A binder for this site on ribosome-binding factor A from Bacteroidota faces a mixed chemical problem. Aromatic side chains on the strands lie beside aliphatic ones on a helix, with charged and polar groups around them that are costly to bury without a partner.

Target sequence: MDSKRQSQIGELIKRNFASVLMEQGSYIYGAAMVTVTYVKVSPDLAQAKIYLSIYNADDTDAVLQKIINHTHVLKQALVPKIKSQIRRIPQIFFFYDETVDEMYRVDTLFKNIKEMYPPSVQEEE

Starting nanobody: QLQLVESGGGLVQAGGSMRLSCAASRNFFSLVVGWHRQAPGKQRELVAKIVVEFAEYADSVKGRFTISRDNTKNTVYLQMNSLKVEDTAVYYCAARRQSKKEPYWGQGTQVTVSS

The two are predicted to dock like this:
Amino acid sequence: MDSKRQSQIGELIKRNFASVLMEQGSYIYGAAMVTVTYVKVSPDLAQAKIYLSIYNADDTDAVLQKIINHTHVLKQALVPKIKSQIRRIPQIFFFYDETVDEMYRVDTLFKNIKEMYPPSVQEEE
Amino acid sequence: QLQLVESGGGLVQAGGSMRLSCAASRNFFSLVVGWHRQAPGKQRELVAKIVVEFAEYADSVKGRFTISRDNTKNTVYLQMNSLKVEDTAVYYCAARRQSKKEPYWGQGTQVTVSS
């Protein structure tokens, strides 16, 4: 469970990084639609995990990889938008948002745990 | 497409150490990379996984095993310390795209811990 400060910084980053993507996203990933769904900040406030939803892309993993490869550029665009409101800029990491797939995976995993003792069912990952 | 080659297995005395390597045919930094093991007569189990630089471990190996990566070599490592006979298994590297469920598997490398 996040502290109040973790949640505040997470929301600050979410709003401002959404603006960064609106301004610079097309130069990185073209016509794909990328949104920030949530941001998780570590308890020591040193790390921020930015979760992305990716639409209108033939290869969502390629879009994610392009965003990851441009981490330094994207962080540099973020910093001026938030630096007056936080003491230290966290290290930034990007992830694909698996929430819909994770909800489905959790349901399948519960079924498979009750039935399974073949462990290598790929759908559980 | 993506090919994974494990190395570093072999025979080791209980209490010893060993490092496994999983080399990829191309960059796999954004992938979910895991080490799995399968002991004789047992089901394959996840041992450790790493996504970007965030690692998770099975309870049975916490404090003894460390997963790490070297992106310049497209390689993920499993450092295994304080080995026990119960760690004897074929160790497999697996990697999957974050948006996909189906992983690529390596061929496996045998680790044998003798008492």

Residues are numbered sequentially along each chain, not by an antibody scheme. The structures are computed rather than measured, and each mutation's effect is inferred from how a structure prediction model scores the interface.

At the start, the binder's CDR1 meets the target helix at Q65 and I68, CDR2 covers target F93 and F95, and CDR3 reaches from the helix across to target Y96 and E98. Each round makes one mutation in the baseline, the best design so far.

Round 1 makes R97A in CDR3, where the arginine rests against target D61. The variant scores above the start and becomes the baseline. Alanine still touches D61, and in the shifted pose binder S30 gains a hydrogen bond to that aspartate. The arginine forms no salt bridge despite the opposite charges, so its bulk may simply obstruct a better fit.

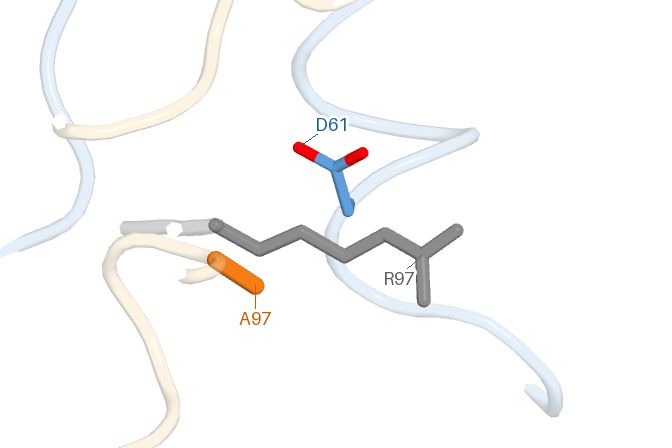
R97A beside target D61, with the old side chain in gray, the new one in orange and the target residue in blue. Throughout, dashed lines are the polar contacts of just the one model drawn; the text counts only contacts that most of the models share.

Round 2 tries L31Y, at a CDR1 leucine that only grazes target D61. The prediction is about level, and leucine stays. The pose moves, but tyrosine finds no lasting partner, so the larger ring seems to add nothing.

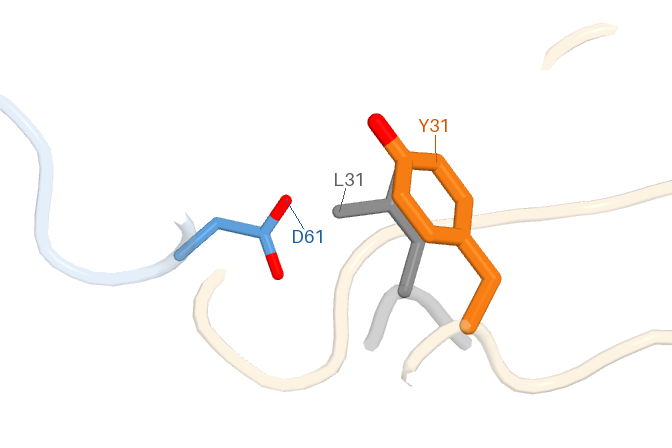
The L31Y mutation, shown with target D61.

In round 3, S99W replaces a CDR3 serine that sits against target T60 and Y96. It is predicted to impair binding severely. The variant cannot be docked with confidence, so its contacts are unknown, but an indole is probably too large for this spot between helix and strand.

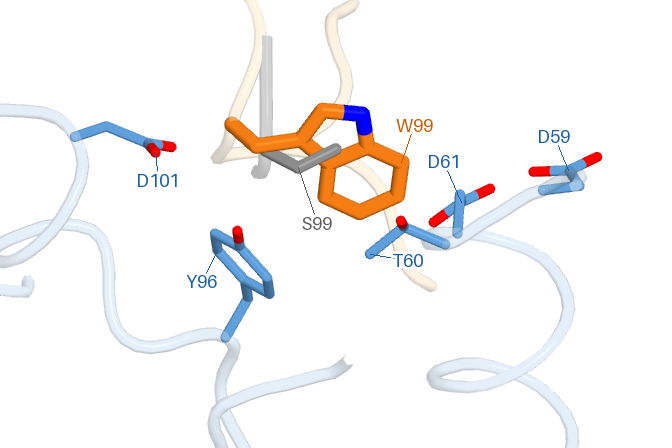
The S99W variant laid onto the earlier design's pose, with target D59, T60, D61, Y96 and D101.

Round 4 brings F54V to CDR2, where the phenylalanine lies across target Q47, K49, F93 and F95. The variant comes out far behind in the prediction, with no reliable placement. Valine is also hydrophobic, but it presumably lacks the reach and flat face needed to meet both the target's rings and their long polar neighbours.

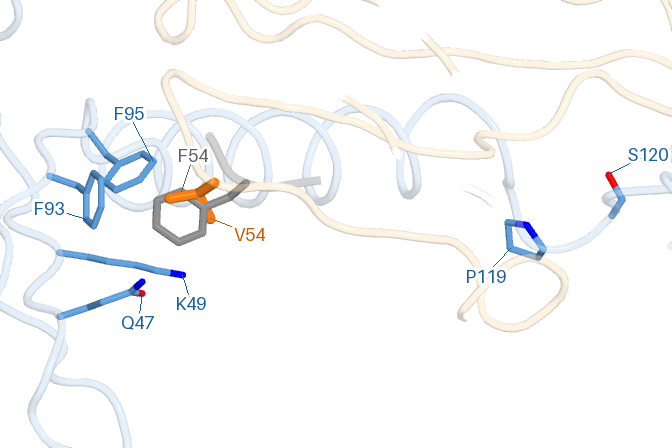
F54V among target Q47, K49, F93 and F95.

Round 5 returns to the serine beside target T60 and Y96 with S99K. Predicted affinity decreases sharply, and no trustworthy pose emerges. Lysine and tryptophan differ greatly in chemistry, yet both are much larger than serine, which makes limited room the simplest explanation for the two results.

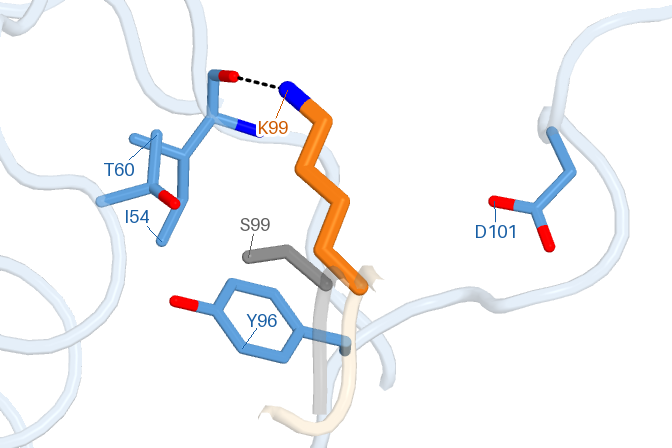
S99K with target I54, T60, Y96 and D101.

Round 6 reverses a charge with K101E, at a CDR3 lysine close to the likewise positive target R105. It scores below the baseline. The glutamate makes no stable contact, so the salt bridge one might expect never appears. As the pose shifts, binder S99 trades its packing against target T60 for a hydrogen bond, though this does not clearly explain the loss.

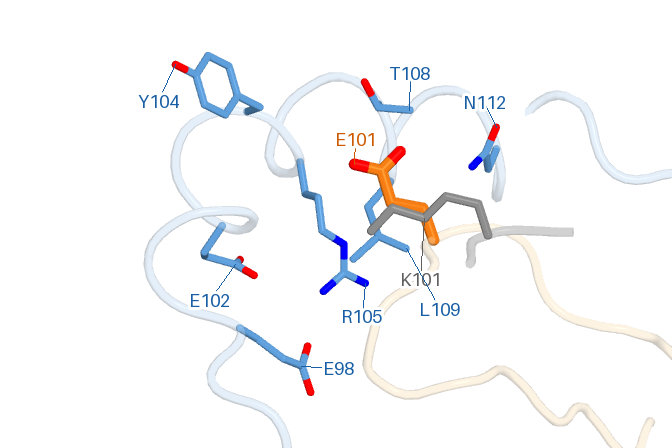
K101E with target residues including E98, E102, Y104 and R105.

In round 7, E56I changes a CDR2 glutamate that has no persistent partner on the target. The mutation is predicted to impair binding. Isoleucine finds no partner either, but the binder shifts and its S30 loses contact with target L64. The cost may therefore be indirect, arising from how the loops are presented.

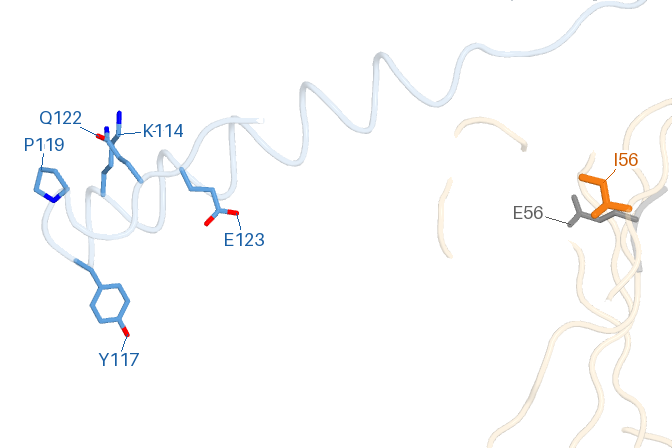
E56I with target K114, Y117, P119, Q122 and E123.

Round 8 tests Q98H in CDR3. The glutamine contacts target L64 and Y96 and hydrogen-bonds to the Y96 backbone. Histidine scores far below the baseline and leaves the pose uncertain. A backbone partner has little freedom to adjust, so a shorter, stiffer imidazole probably cannot reproduce the amide's bond.

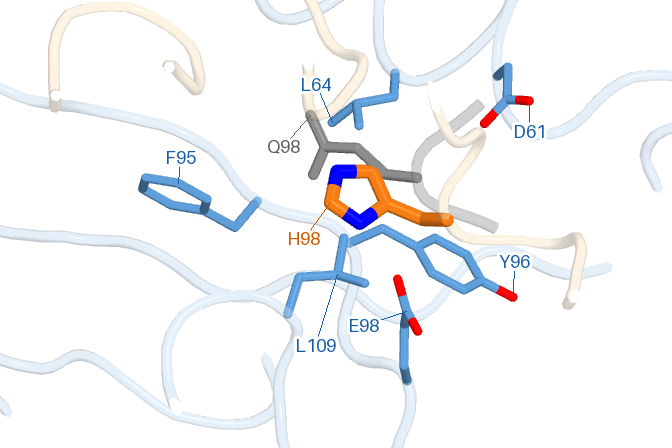
Q98H with target D61, L64, F95, Y96 and E98.

Round 9 introduces A55P at a CDR2 position that does not steadily touch the target. Predicted affinity is essentially unchanged, and alanine is kept. Proline also stays out of contact as the pose shifts, and the loop apparently tolerates its backbone restraint without profiting from it.

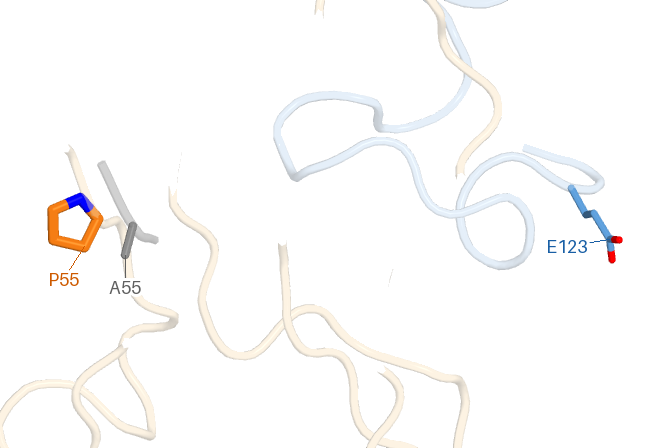
A55P, shown with target E123.

Round 10 applies F29I to a baseline that still carries only R97A. This CDR1 phenylalanine leans on target I68. The variant comes out ahead in the prediction and is carried forward. In the adjusted pose, isoleucine keeps I68 and adds target Q65, suggesting that a compact branched side chain fits the helix surface better than a flat ring.

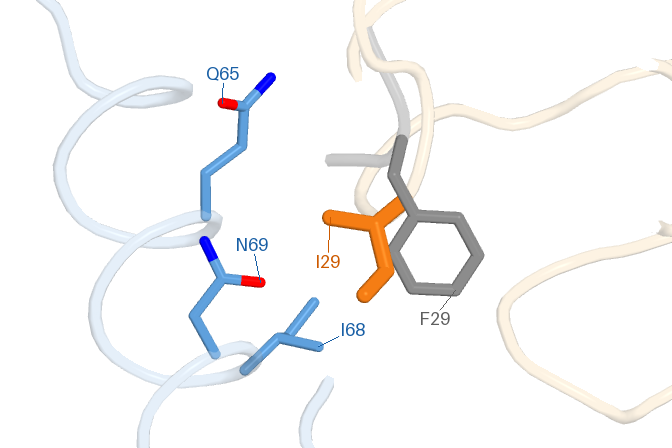
F29I beside target Q65, I68 and N69.

In round 11, N27Q lengthens a CDR1 asparagine that just brushes target Q65. The two designs score about alike, so the baseline stands. The pose shifts and glutamine both lies against Q65 and hydrogen-bonds to it. Such a bond at the rim may do little more than replace one to water.

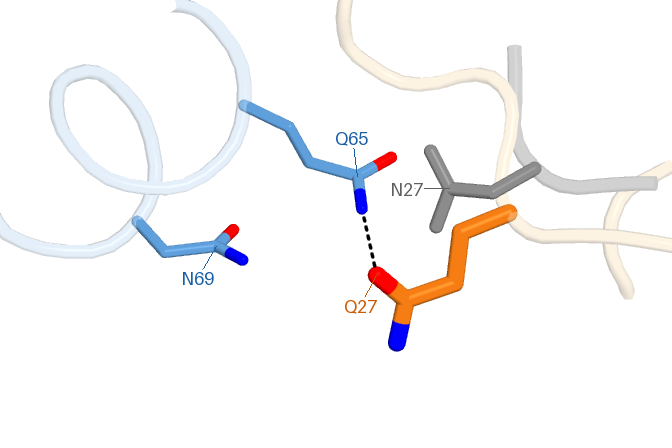
N27Q with target Q65 and N69.

Round 12 makes E53A in CDR2, where the glutamate lies against target F93. The prediction hardly moves, and the mutation is not adopted. Alanine retains only a glancing touch on F93, so the fuller contact made by glutamate seems to be worth little.

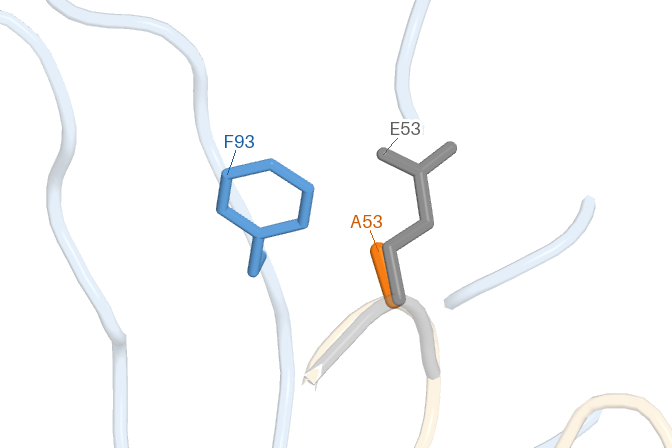
E53A and target F93, with the old binder laid onto the new pose.

Round 13 tries E102S, at a CDR3 glutamate without a regular target contact. It is predicted neither to improve nor to impair binding appreciably, and glutamate remains. Serine is equally unengaged despite a shift in pose, which suggests that this charge matters little to the interface.

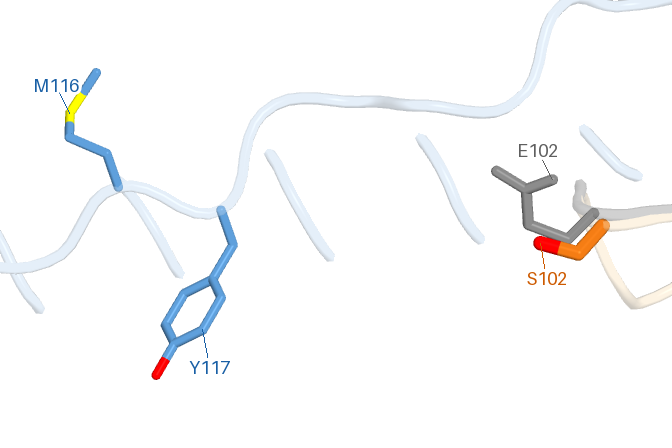
E102S with target M116 and Y117.

In round 14, V51E replaces a CDR2 valine that rests on target F95. Predicted affinity decreases steeply. Glutamate still touches F95, but the pose rearranges. Binder R96 loses its salt bridge to target E98, and binder S30 no longer nestles against target L64 and Q65. New contacts from binder N27 and I29 to the helix do not compensate. The likely trigger is the cost of holding a carboxylate against a nonpolar ring.

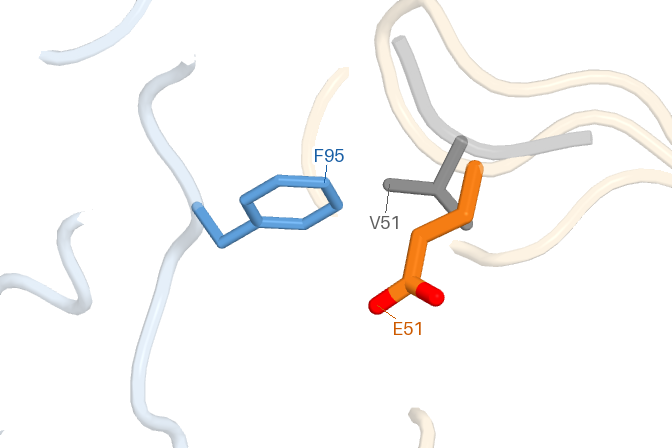
V51E next to target F95.

Round 15 makes V52L at the neighbouring valine, which contacts target F93 and F95. The mutation is predicted to improve binding and joins the baseline. Leucine keeps both rings and also reaches target I68, while the shifted pose brings binder Q98 against F95. The extra carbon appears to link the strand and helix surfaces into a more continuous hydrophobic patch.

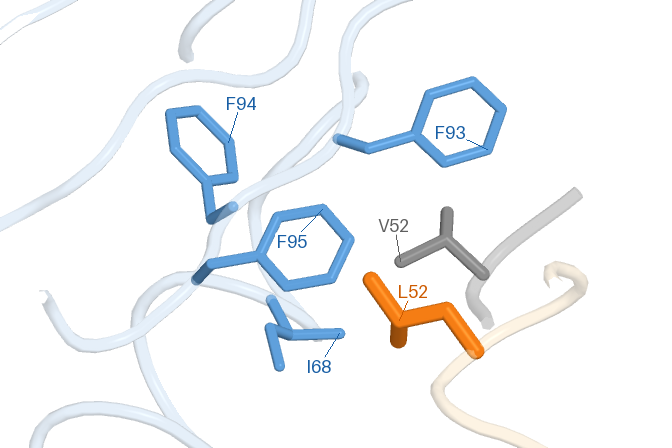
V52L with target I68, F93, F94 and F95.

Round 16 tests S30T in CDR1. The serine hydrogen-bonds to target D61 and fits against target L64 and Q65. Threonine comes out behind in the prediction, so serine stays. The new residue touches target Q65 and I68 but lacks the D61 bond, and binder I29 and L52 both lose I68 as the pose shifts. The added methyl seems to displace the hydroxyl and crowd out better packing.

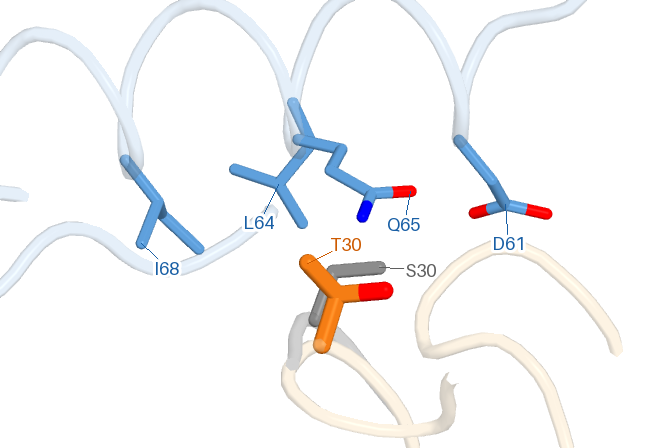
S30T with target D61, L64, Q65 and I68.

The best design overall is R97A + F29I + V52L, which scores far above the start and has a confidently predicted interface.

Final sequence: QLQLVESGGGLVQAGGSMRLSCAASRNFISLVVGWHRQAPGKQRELVAKIVLEFAEYADSVKGRFTISRDNTKNTVYLQMNSLKVEDTAVYYCAARAQSKKEPYWGQGTQVTVSS

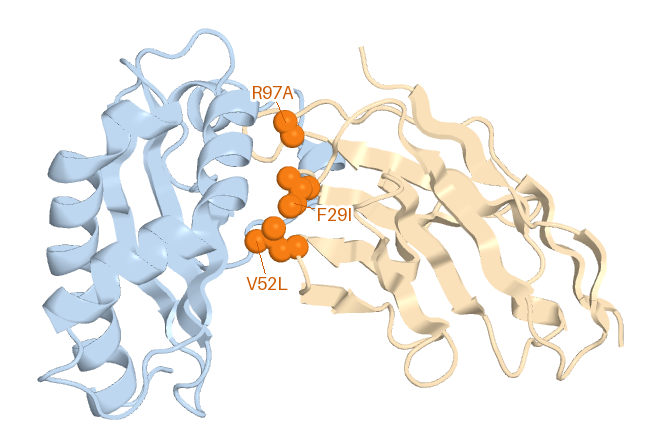
The whole final complex, with the target in pale blue, the binder in pale orange and the side chains that differ from the start as orange spheres.

The predictions favor a binder that covers target F93, F95 and I68 with closely fitted nonpolar side chains. In CDR2 that means valine at 51, a leucine at 52 long enough to reach the helix, and an aromatic ring at 54. From CDR1, isoleucine at 29 suits the helix better than phenylalanine.

Around that patch, the predictions favor small or precisely placed binder residues: serine at 30 to bond with target D61, alanine at 97 beside it, glutamine at 98 for the backbone of target Y96, and serine at 99. Binder R96 keeps its salt bridge to target E98, although no mutation tests it directly.

Binder positions 27, 31, 53, 55 and 102 tolerate the substitutions tried, while 56 and 101 show that a residue at the margin is not always free to change. The main things to avoid, on these predictions, are a negative charge at 51, loss of the ring at 54, branching at 30, a ring in place of the amide at 98, and bulk at 99.